The starting design is a helical minibinder of 66 residues, modelled against a CENP-V/GFA domain-containing protein.

Target: MAAADKSLSGGCLCGAVRFAAVPEKLEMDVCHCGMCRKWSGGTFMAVPCTGVTVVDDTALGVYPSSDWGERVFCKTCGSSLFWRLRGGDGHVAVSMQSFDDLSSFTFTEEIFIDEKPALYVFAGERTRKTGAQVVAEFAAKQAG

Starting design: SKFAKKIKNKKLRRAYERVERLGKRLKKKYGLPRQYLIMSMIGDMARDGNISGLEEIAELFEESLQ

Here is the predicted structure of the unmutated complex.
Amino acid sequence: MAAADKSLSGGCLCGAVRFAAVPEKLEMDVCHCGMCRKWSGGTFMAVPCTGVTVVDDTALGVYPSSDWGERVFCKTCGSSLFWRLRGGDGHVAVSMQSFDDLSSFTFTEEIFIDEKPALYVFAGERTRKTGAQVVAEFAAKQAG
Amino acid sequence: SKFAKKIKNKKLRRAYERVERLGKRLKKKYGLPRQYLIMSMIGDMARDGNISGLEEIAELFEESLQ
């Protein structure tokens, strides 16, 4: 199995939040959806993880951005850190930029490409999926 | 649904409602575990005003129901 077994460390800008997370794969995707862009101030560069452990959660802020998902940030410095499912199954999308060592990650995918502003592009070749494609693939996995 | 009734843009609401109906049929036919997560993603897409995305999902769901 090529999935990462190791916990990787990271934190927010000011250091008040420190975490350890277990990536599903050493891969990063970029989400271009409108919520991700407004929340991150750019694009959300996400590493899907099976779990996250926060050392001291007193500085965590939580914003329930939808009926289903919540966005977790440092309330001291404002760093956007995690997206996770409310009531959760342990799946957490972790900001790639918040890890201490970024060298292991490969940029493999852009999702919600249909919501990306035309103003910019990321260089290079990679998989690009519309929001509908992402949803349909998730639905197919649940049915399989 | 109650969420759908809050959508003011008529084209957006129709697209969302179509996806809702197709999603119910998929659950009935295939027993979709975690349909909650699927509908969560669709709800977020509606909140972003993504009509073309919702229409594309509906087409993909129809293909799956053949």

The binder's third helix lies across the site, reaching from the target's Trp68 loop to the target helix spanning Gly131 to Ala140. Its fourth helix leans on that same target helix, while binder Asp48 and Asn50 hydrogen-bond to target Gly34 and Asp114, respectively. All structures and binding outcomes here are computational estimates, and none has been measured. Each variant is compared with the parent sequence, meaning the best design so far.

## L32E+R34P+N50D

This variant is predicted to bind worse. In the parent sequence, Leu32 and Arg34 rest against target Gln142, and Asn50 bonds to target Asp114. The variant has no reliable placement. Repulsion between the new aspartate and Asp114 could contribute, but the swaps cannot be judged separately.

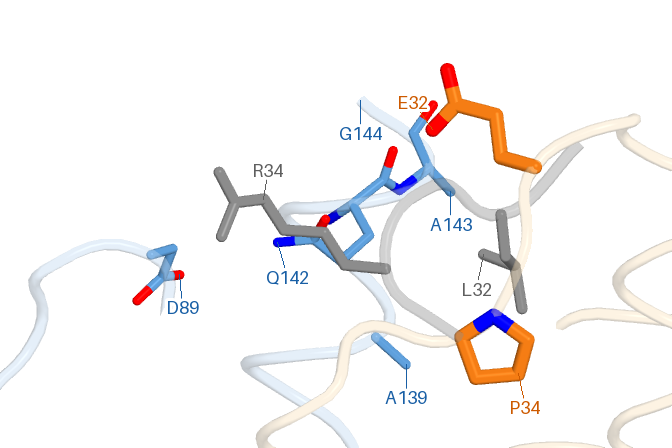
R34P and L32E, laid onto the earlier pose near target Gln142 and Ala143, with old side chains gray, new ones orange and target residues blue. Dashes in these pictures mark polar contacts in a single prediction; the text goes by what most predictions agree on, which may be fewer bonds.

## I38E

By the model, I38E is less likely to bind. Binder Ile38 sits against target Phe138 and Ala139, and with glutamate there the model finds no convincing complex. Burying a charge on this hydrophobic patch is probably costly.

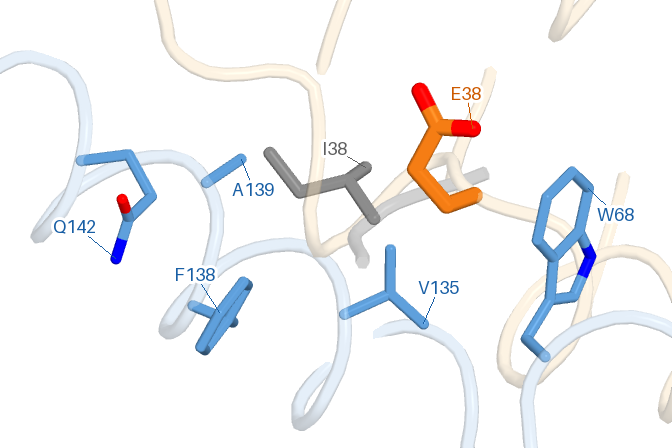
I38E, overlaid on the earlier pose beside target Phe138 and Ala139.

## Y36P

Y36P is predicted to bind far better and is carried forward. Binder Tyr36 touches target Trp68 and Leu85, whereas proline keeps only Leu85. Further along, binder Asp44 gains a salt bridge to target Arg71, and binder Asp48 a hydrogen bond to the target's Met35 backbone. Proline often suits a helix's first turn, and here it may help the third helix settle into place.

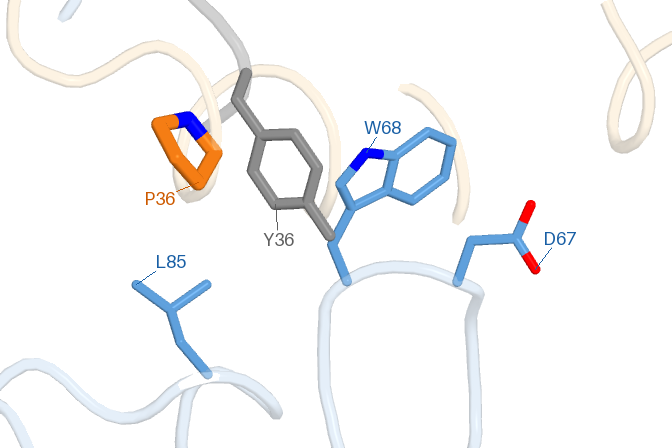
Y36P beside target Trp68 and Leu85.

## D48N

Predicted binding worsens with D48N. Binder Asp48 hydrogen-bonds to the backbone of target Gly34 and Met35, despite the like charge of target Glu115 nearby. Asparagine removes that repulsion but hardly engages these residues, suggesting that the backbone bonds matter more.

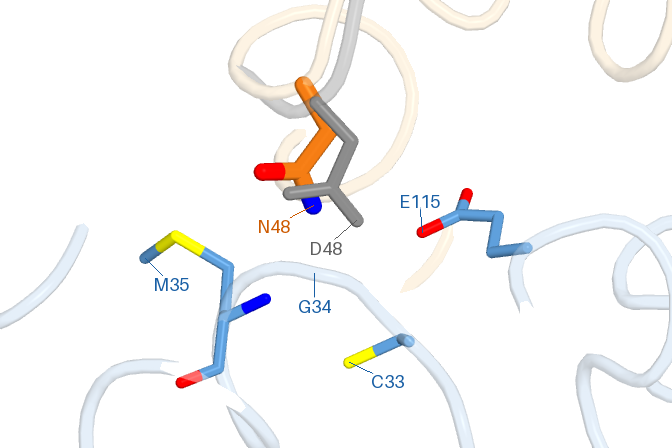
D48N near target Gly34, Met35 and Glu115.

## I38M+M39I+E56S

The model rates this combination far less likely to bind. The original binder residues touch different spots: Ile38 meets target Phe138 and Ala139, Met39 meets target Trp68, and Glu56 meets target Ala132. With no trustworthy pose for the variant, the cause is unclear.

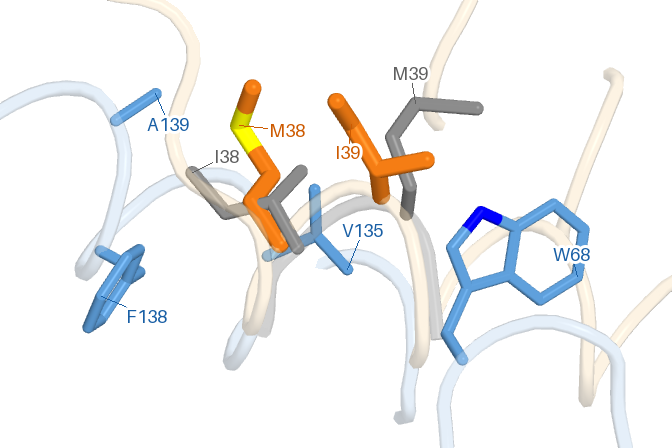
I38M and M39I with target Trp68, Phe138 and Ala139.

## Y30Q+S40V+G53M

These swaps are predicted to make binding far worse, and the binder cannot be placed with confidence. In the parent sequence, Tyr30 has no lasting target contact, Ser40 nestles against target Trp68 and Trp83, and Gly53 grazes target Ala132. Larger side chains at 40 or 53 may crowd the interface.

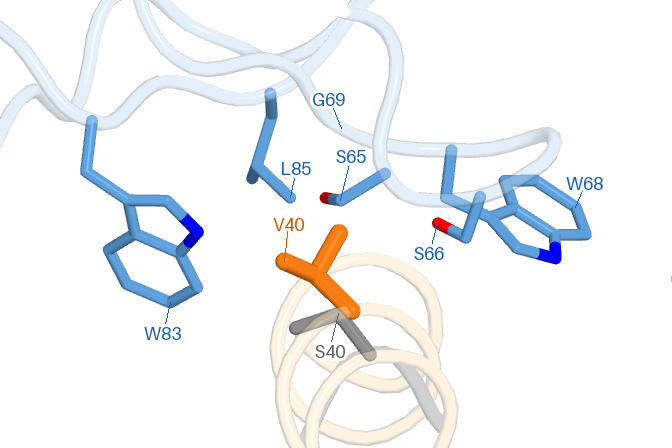
S40V among target Ser66, Trp68 and Trp83.

## G43Q+S64M

This pair is predicted to bind better, and both swaps join the parent sequence. Where binder Gly43 scarcely reaches target Trp68, glutamine lies along the target loop from Ser66 to Trp68, hydrogen-bonding to Asp67's backbone and side chain. Binder Met64 reaches target Ala139 and Ala140, where serine had no steady contact. Either added foothold could explain the gain.

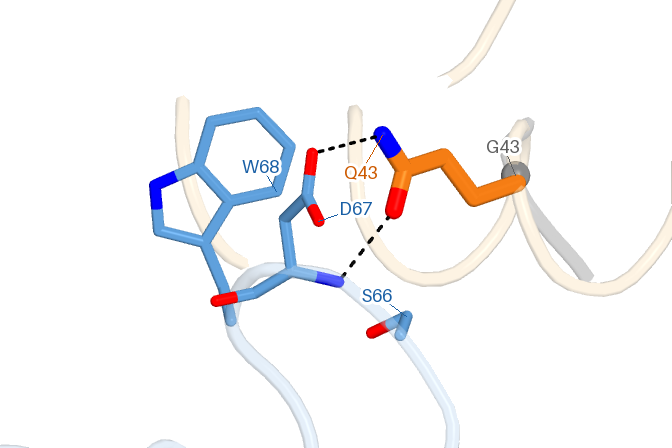
G43Q against target Ser66, Asp67 and Trp68.

## R34G+L60D

Predicted binding is about the same, so neither swap is kept. Glycine gives up binder Arg34's contact with target His91 and most of its hold on target Gln142. Binder Asp60 touches target Ala136, as leucine did. Both positions appear forgiving.

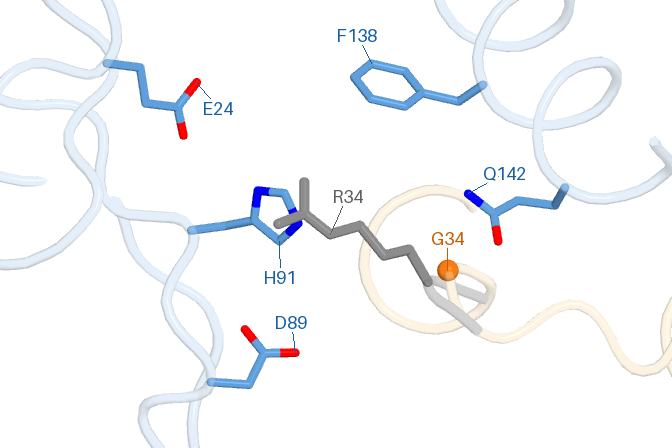
R34G near target His91 and Gln142.

## I57F

With I57F, the design is far less likely to bind, by the model. Binder Ile57 fits against target Ala132 and Val135. Phenylalanine adds target Ala136, but binder Phe61 loses target Val135, and binder Arg34 loses its backbone bond to target Gln142. The ring may be too bulky for the helices to sit well together.

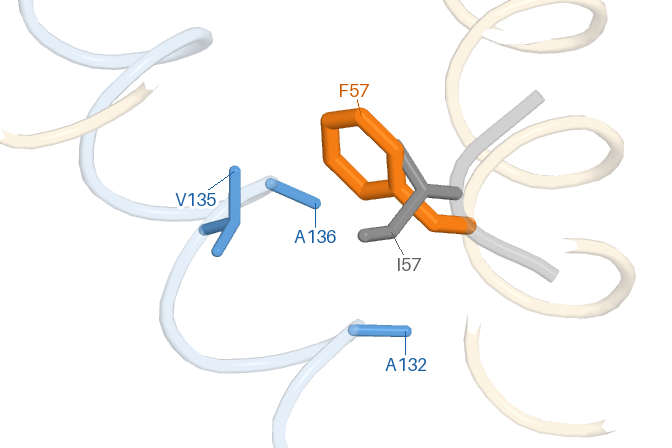
I57F facing target Ala132, Val135 and Ala136.

## Y30V+P36F+M41F

The model sees little change in binding, and the parent sequence stays. Binder Val30 loses tyrosine's contact with target Ala143, while binder Phe36 keeps target Trp68 but drops Leu85. Binder Phe41 adds target Phe112 to methionine's hydrophobic contacts. Gains and losses may cancel, so an aromatic ring at 36 is not ruled out.

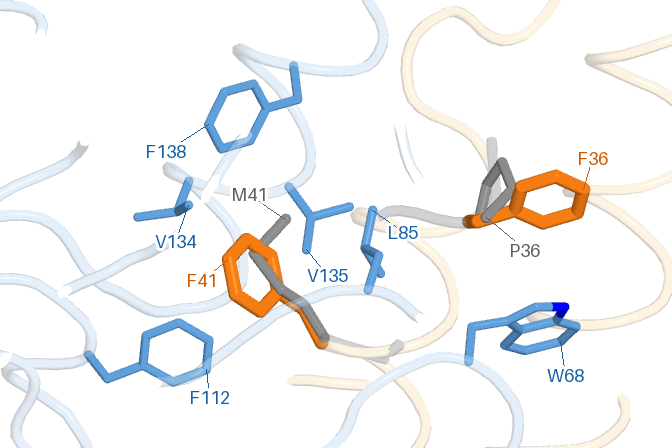
M41F and P36F with target Trp68, Phe112 and Phe138.

## I38M

Alone, I38M is predicted to bind about as well as the parent sequence and is not kept. Methionine covers target Phe138 and Ala139 just as isoleucine does. The earlier drop with I38M+M39I+E56S therefore probably comes from the other swaps or their combination.

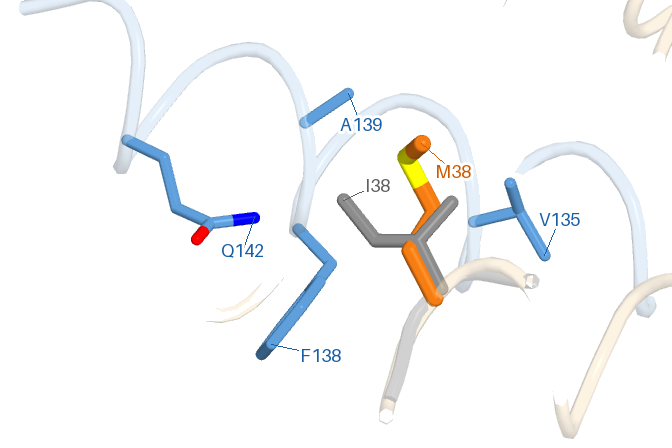
I38M against target Phe138 and Ala139.

## Y30R+E56Y+I57L

The model finds this variant more likely to bind, and it becomes the parent sequence. Binder Arg30 trades tyrosine's contact with target Ala143 for a hydrogen bond to the target's Ala140 backbone. Binder Tyr56 takes over glutamate's place on target Ala132, and binder Leu57 adds target Ala136 to isoleucine's contacts. Together they may fit the target helix more snugly, though no single swap can claim the credit.

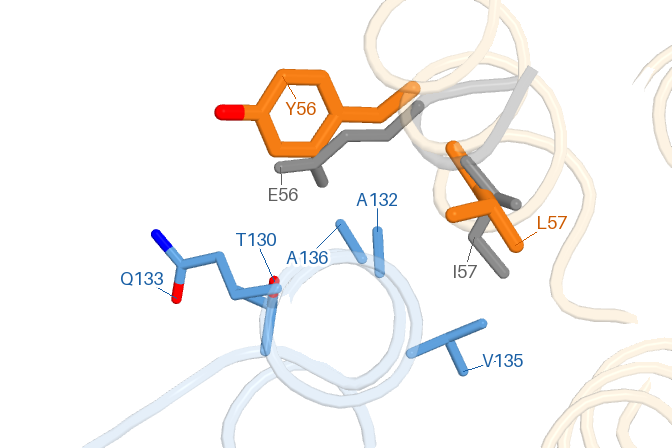
I57L and E56Y along target Ala132, Val135 and Ala136.

## L37F+D44Y

Binding is predicted to be worse. Binder Phe37 retains leucine's contacts with target Trp83 and Phe138. Binder Tyr44 hydrogen-bonds to target Ser65, Ser66 and Trp83, but gives up aspartate's salt bridge to target Arg71. Binder Met41 also loses target Val134 and Phe138. The new bonds apparently do not repay those losses.

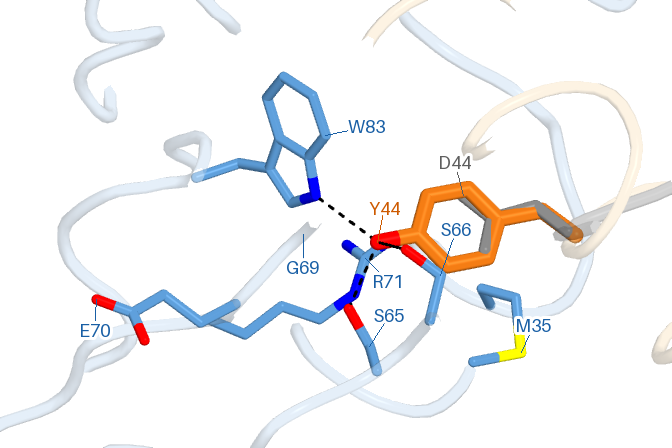
D44Y among target Ser65, Ser66, Arg71 and Trp83.

## L57F

L57F is predicted to bind far worse. Binder Leu57 rests on target Ala132, Val135 and Ala136, while phenylalanine yields no dependable pose. The same ring has now fared badly in two backgrounds, which suggests limited room here.

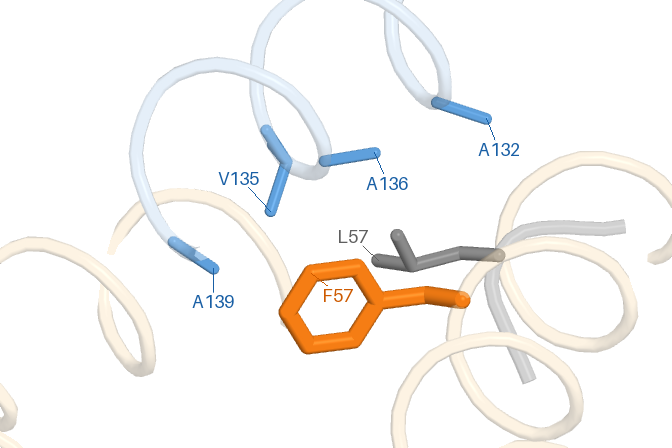
L57F beside target Ala132, Val135 and Ala136.

## R47F+M64V

These swaps make binding less likely, by the model. Binder Phe47 still touches target Met35 but cannot reproduce arginine's hydrogen bonds to target Tyr63 and the Ser65 backbone. At binder position 64, the shorter valine loses methionine's hold on target Ala136, Ala139 and Ala140. Either loss could be responsible.

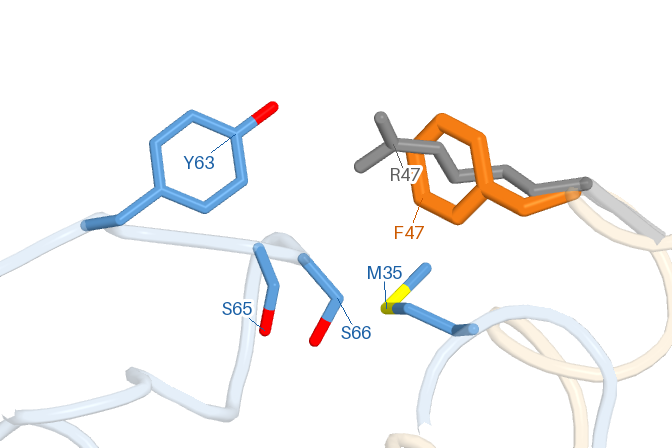
R47F near target Met35, Tyr63 and Ser65.

## D48K

The model predicts far worse binding for D48K. Lysine forms a salt bridge with target Glu115, but aspartate's bonds to the backbone of target Gly34 and Met35 disappear and the binder shifts position. Taken with D48N, this suggests that a carboxylate facing that backbone is worth more than matching the neighbouring charge.

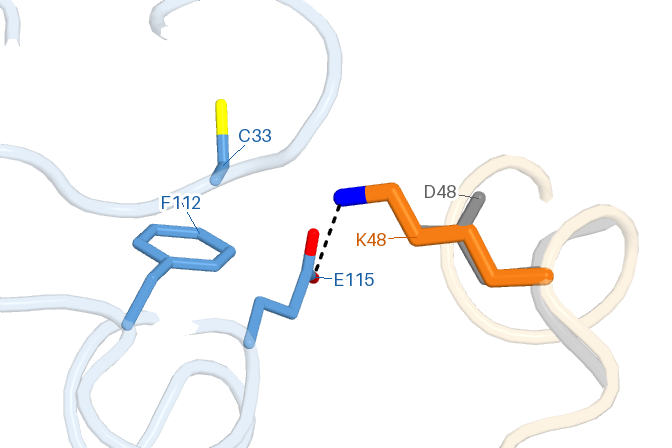
D48K near target Cys33, Phe112 and Glu115, with the old binder laid onto the new pose.

## L37M+Q43E

This pair leaves predicted binding roughly level and is not adopted. Binder Met37 adds target Leu85 to leucine's contacts. Binder Glu43 keeps glutamine's bond to the target's Asp67 backbone and gains one to target Trp68, but now faces Asp67's side chain with a like charge instead of a hydrogen bond. These effects may balance.

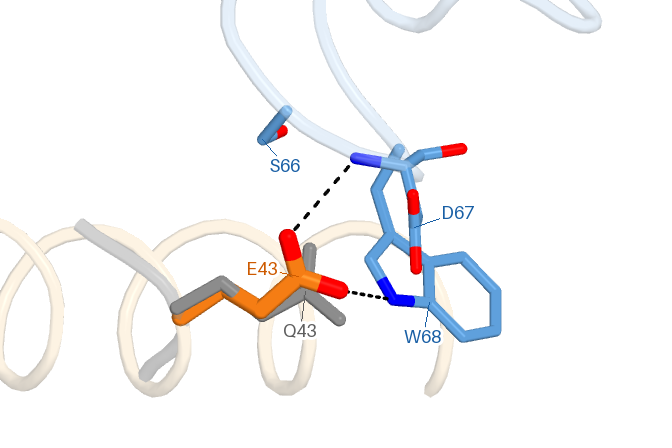
Q43E beside target Ser66, Asp67 and Trp68.

## P33L+L37Y+Y56Q

The variant is predicted to bind worse. Binder position 33 moves its contact from target Ala143 to Gln142. Binder Tyr37 and Gln56 keep their predecessors' contacts and add hydrogen bonds to target Asp89 and Thr130, respectively, while binder Met41 loses target Val134. The contacts do not clearly explain the decline.

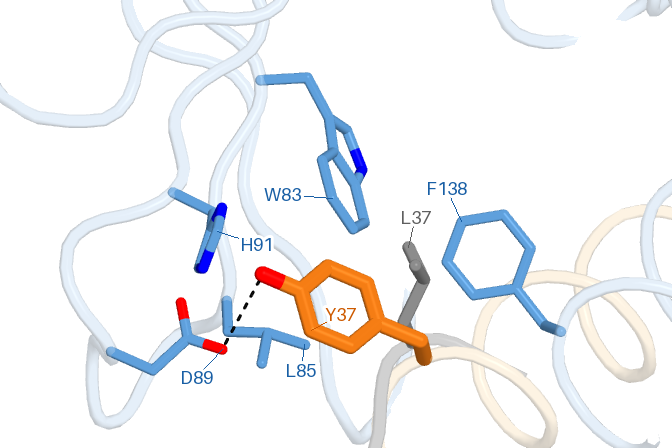
L37Y among target Trp83, Asp89 and Phe138.

## What this target wants

The best design overall carries Y30R+Y36P+G43Q+E56Y+I57L+S64M and is predicted to bind far better than the start, with a confidently modelled interface.

Final design: SKFAKKIKNKKLRRAYERVERLGKRLKKKRGLPRQPLIMSMIQDMARDGNISGLEYLAELFEEMLQ

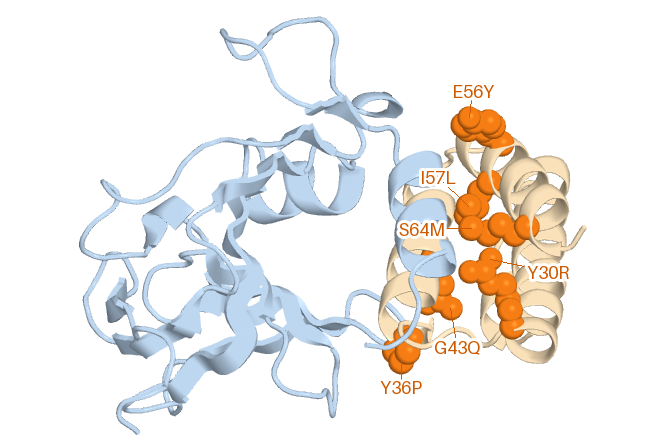
The whole final complex, with the target pale blue, the binder pale orange and side chains that differ from the start as orange spheres.

The predictions favor a hydrophobic face against the target helix around Val135 and Phe138, supplied by binder Leu37, Ile38, Met41, Ile42 and Leu57. Binder position 38 accepts isoleucine or methionine but not glutamate, and position 57 suits leucine or isoleucine but not phenylalanine. The long methionine at 64 appears to extend this face, with Arg30 and Tyr56 at its edges, although none of these was introduced alone.

On the binder's third helix, proline at 36 gives the clearest predicted gain. Beyond it, the model favors polar side chains with specific target partners: Gln43 with Asp67, Asp44 with Arg71, Arg47 with Tyr63 and Ser65, and Asp48 with the Gly34 and Met35 backbone. Of these, aspartate at 48 has the most direct support. The predictions argue against trading these pairings for aromatic bulk or a different salt bridge, even when the replacement makes new contacts.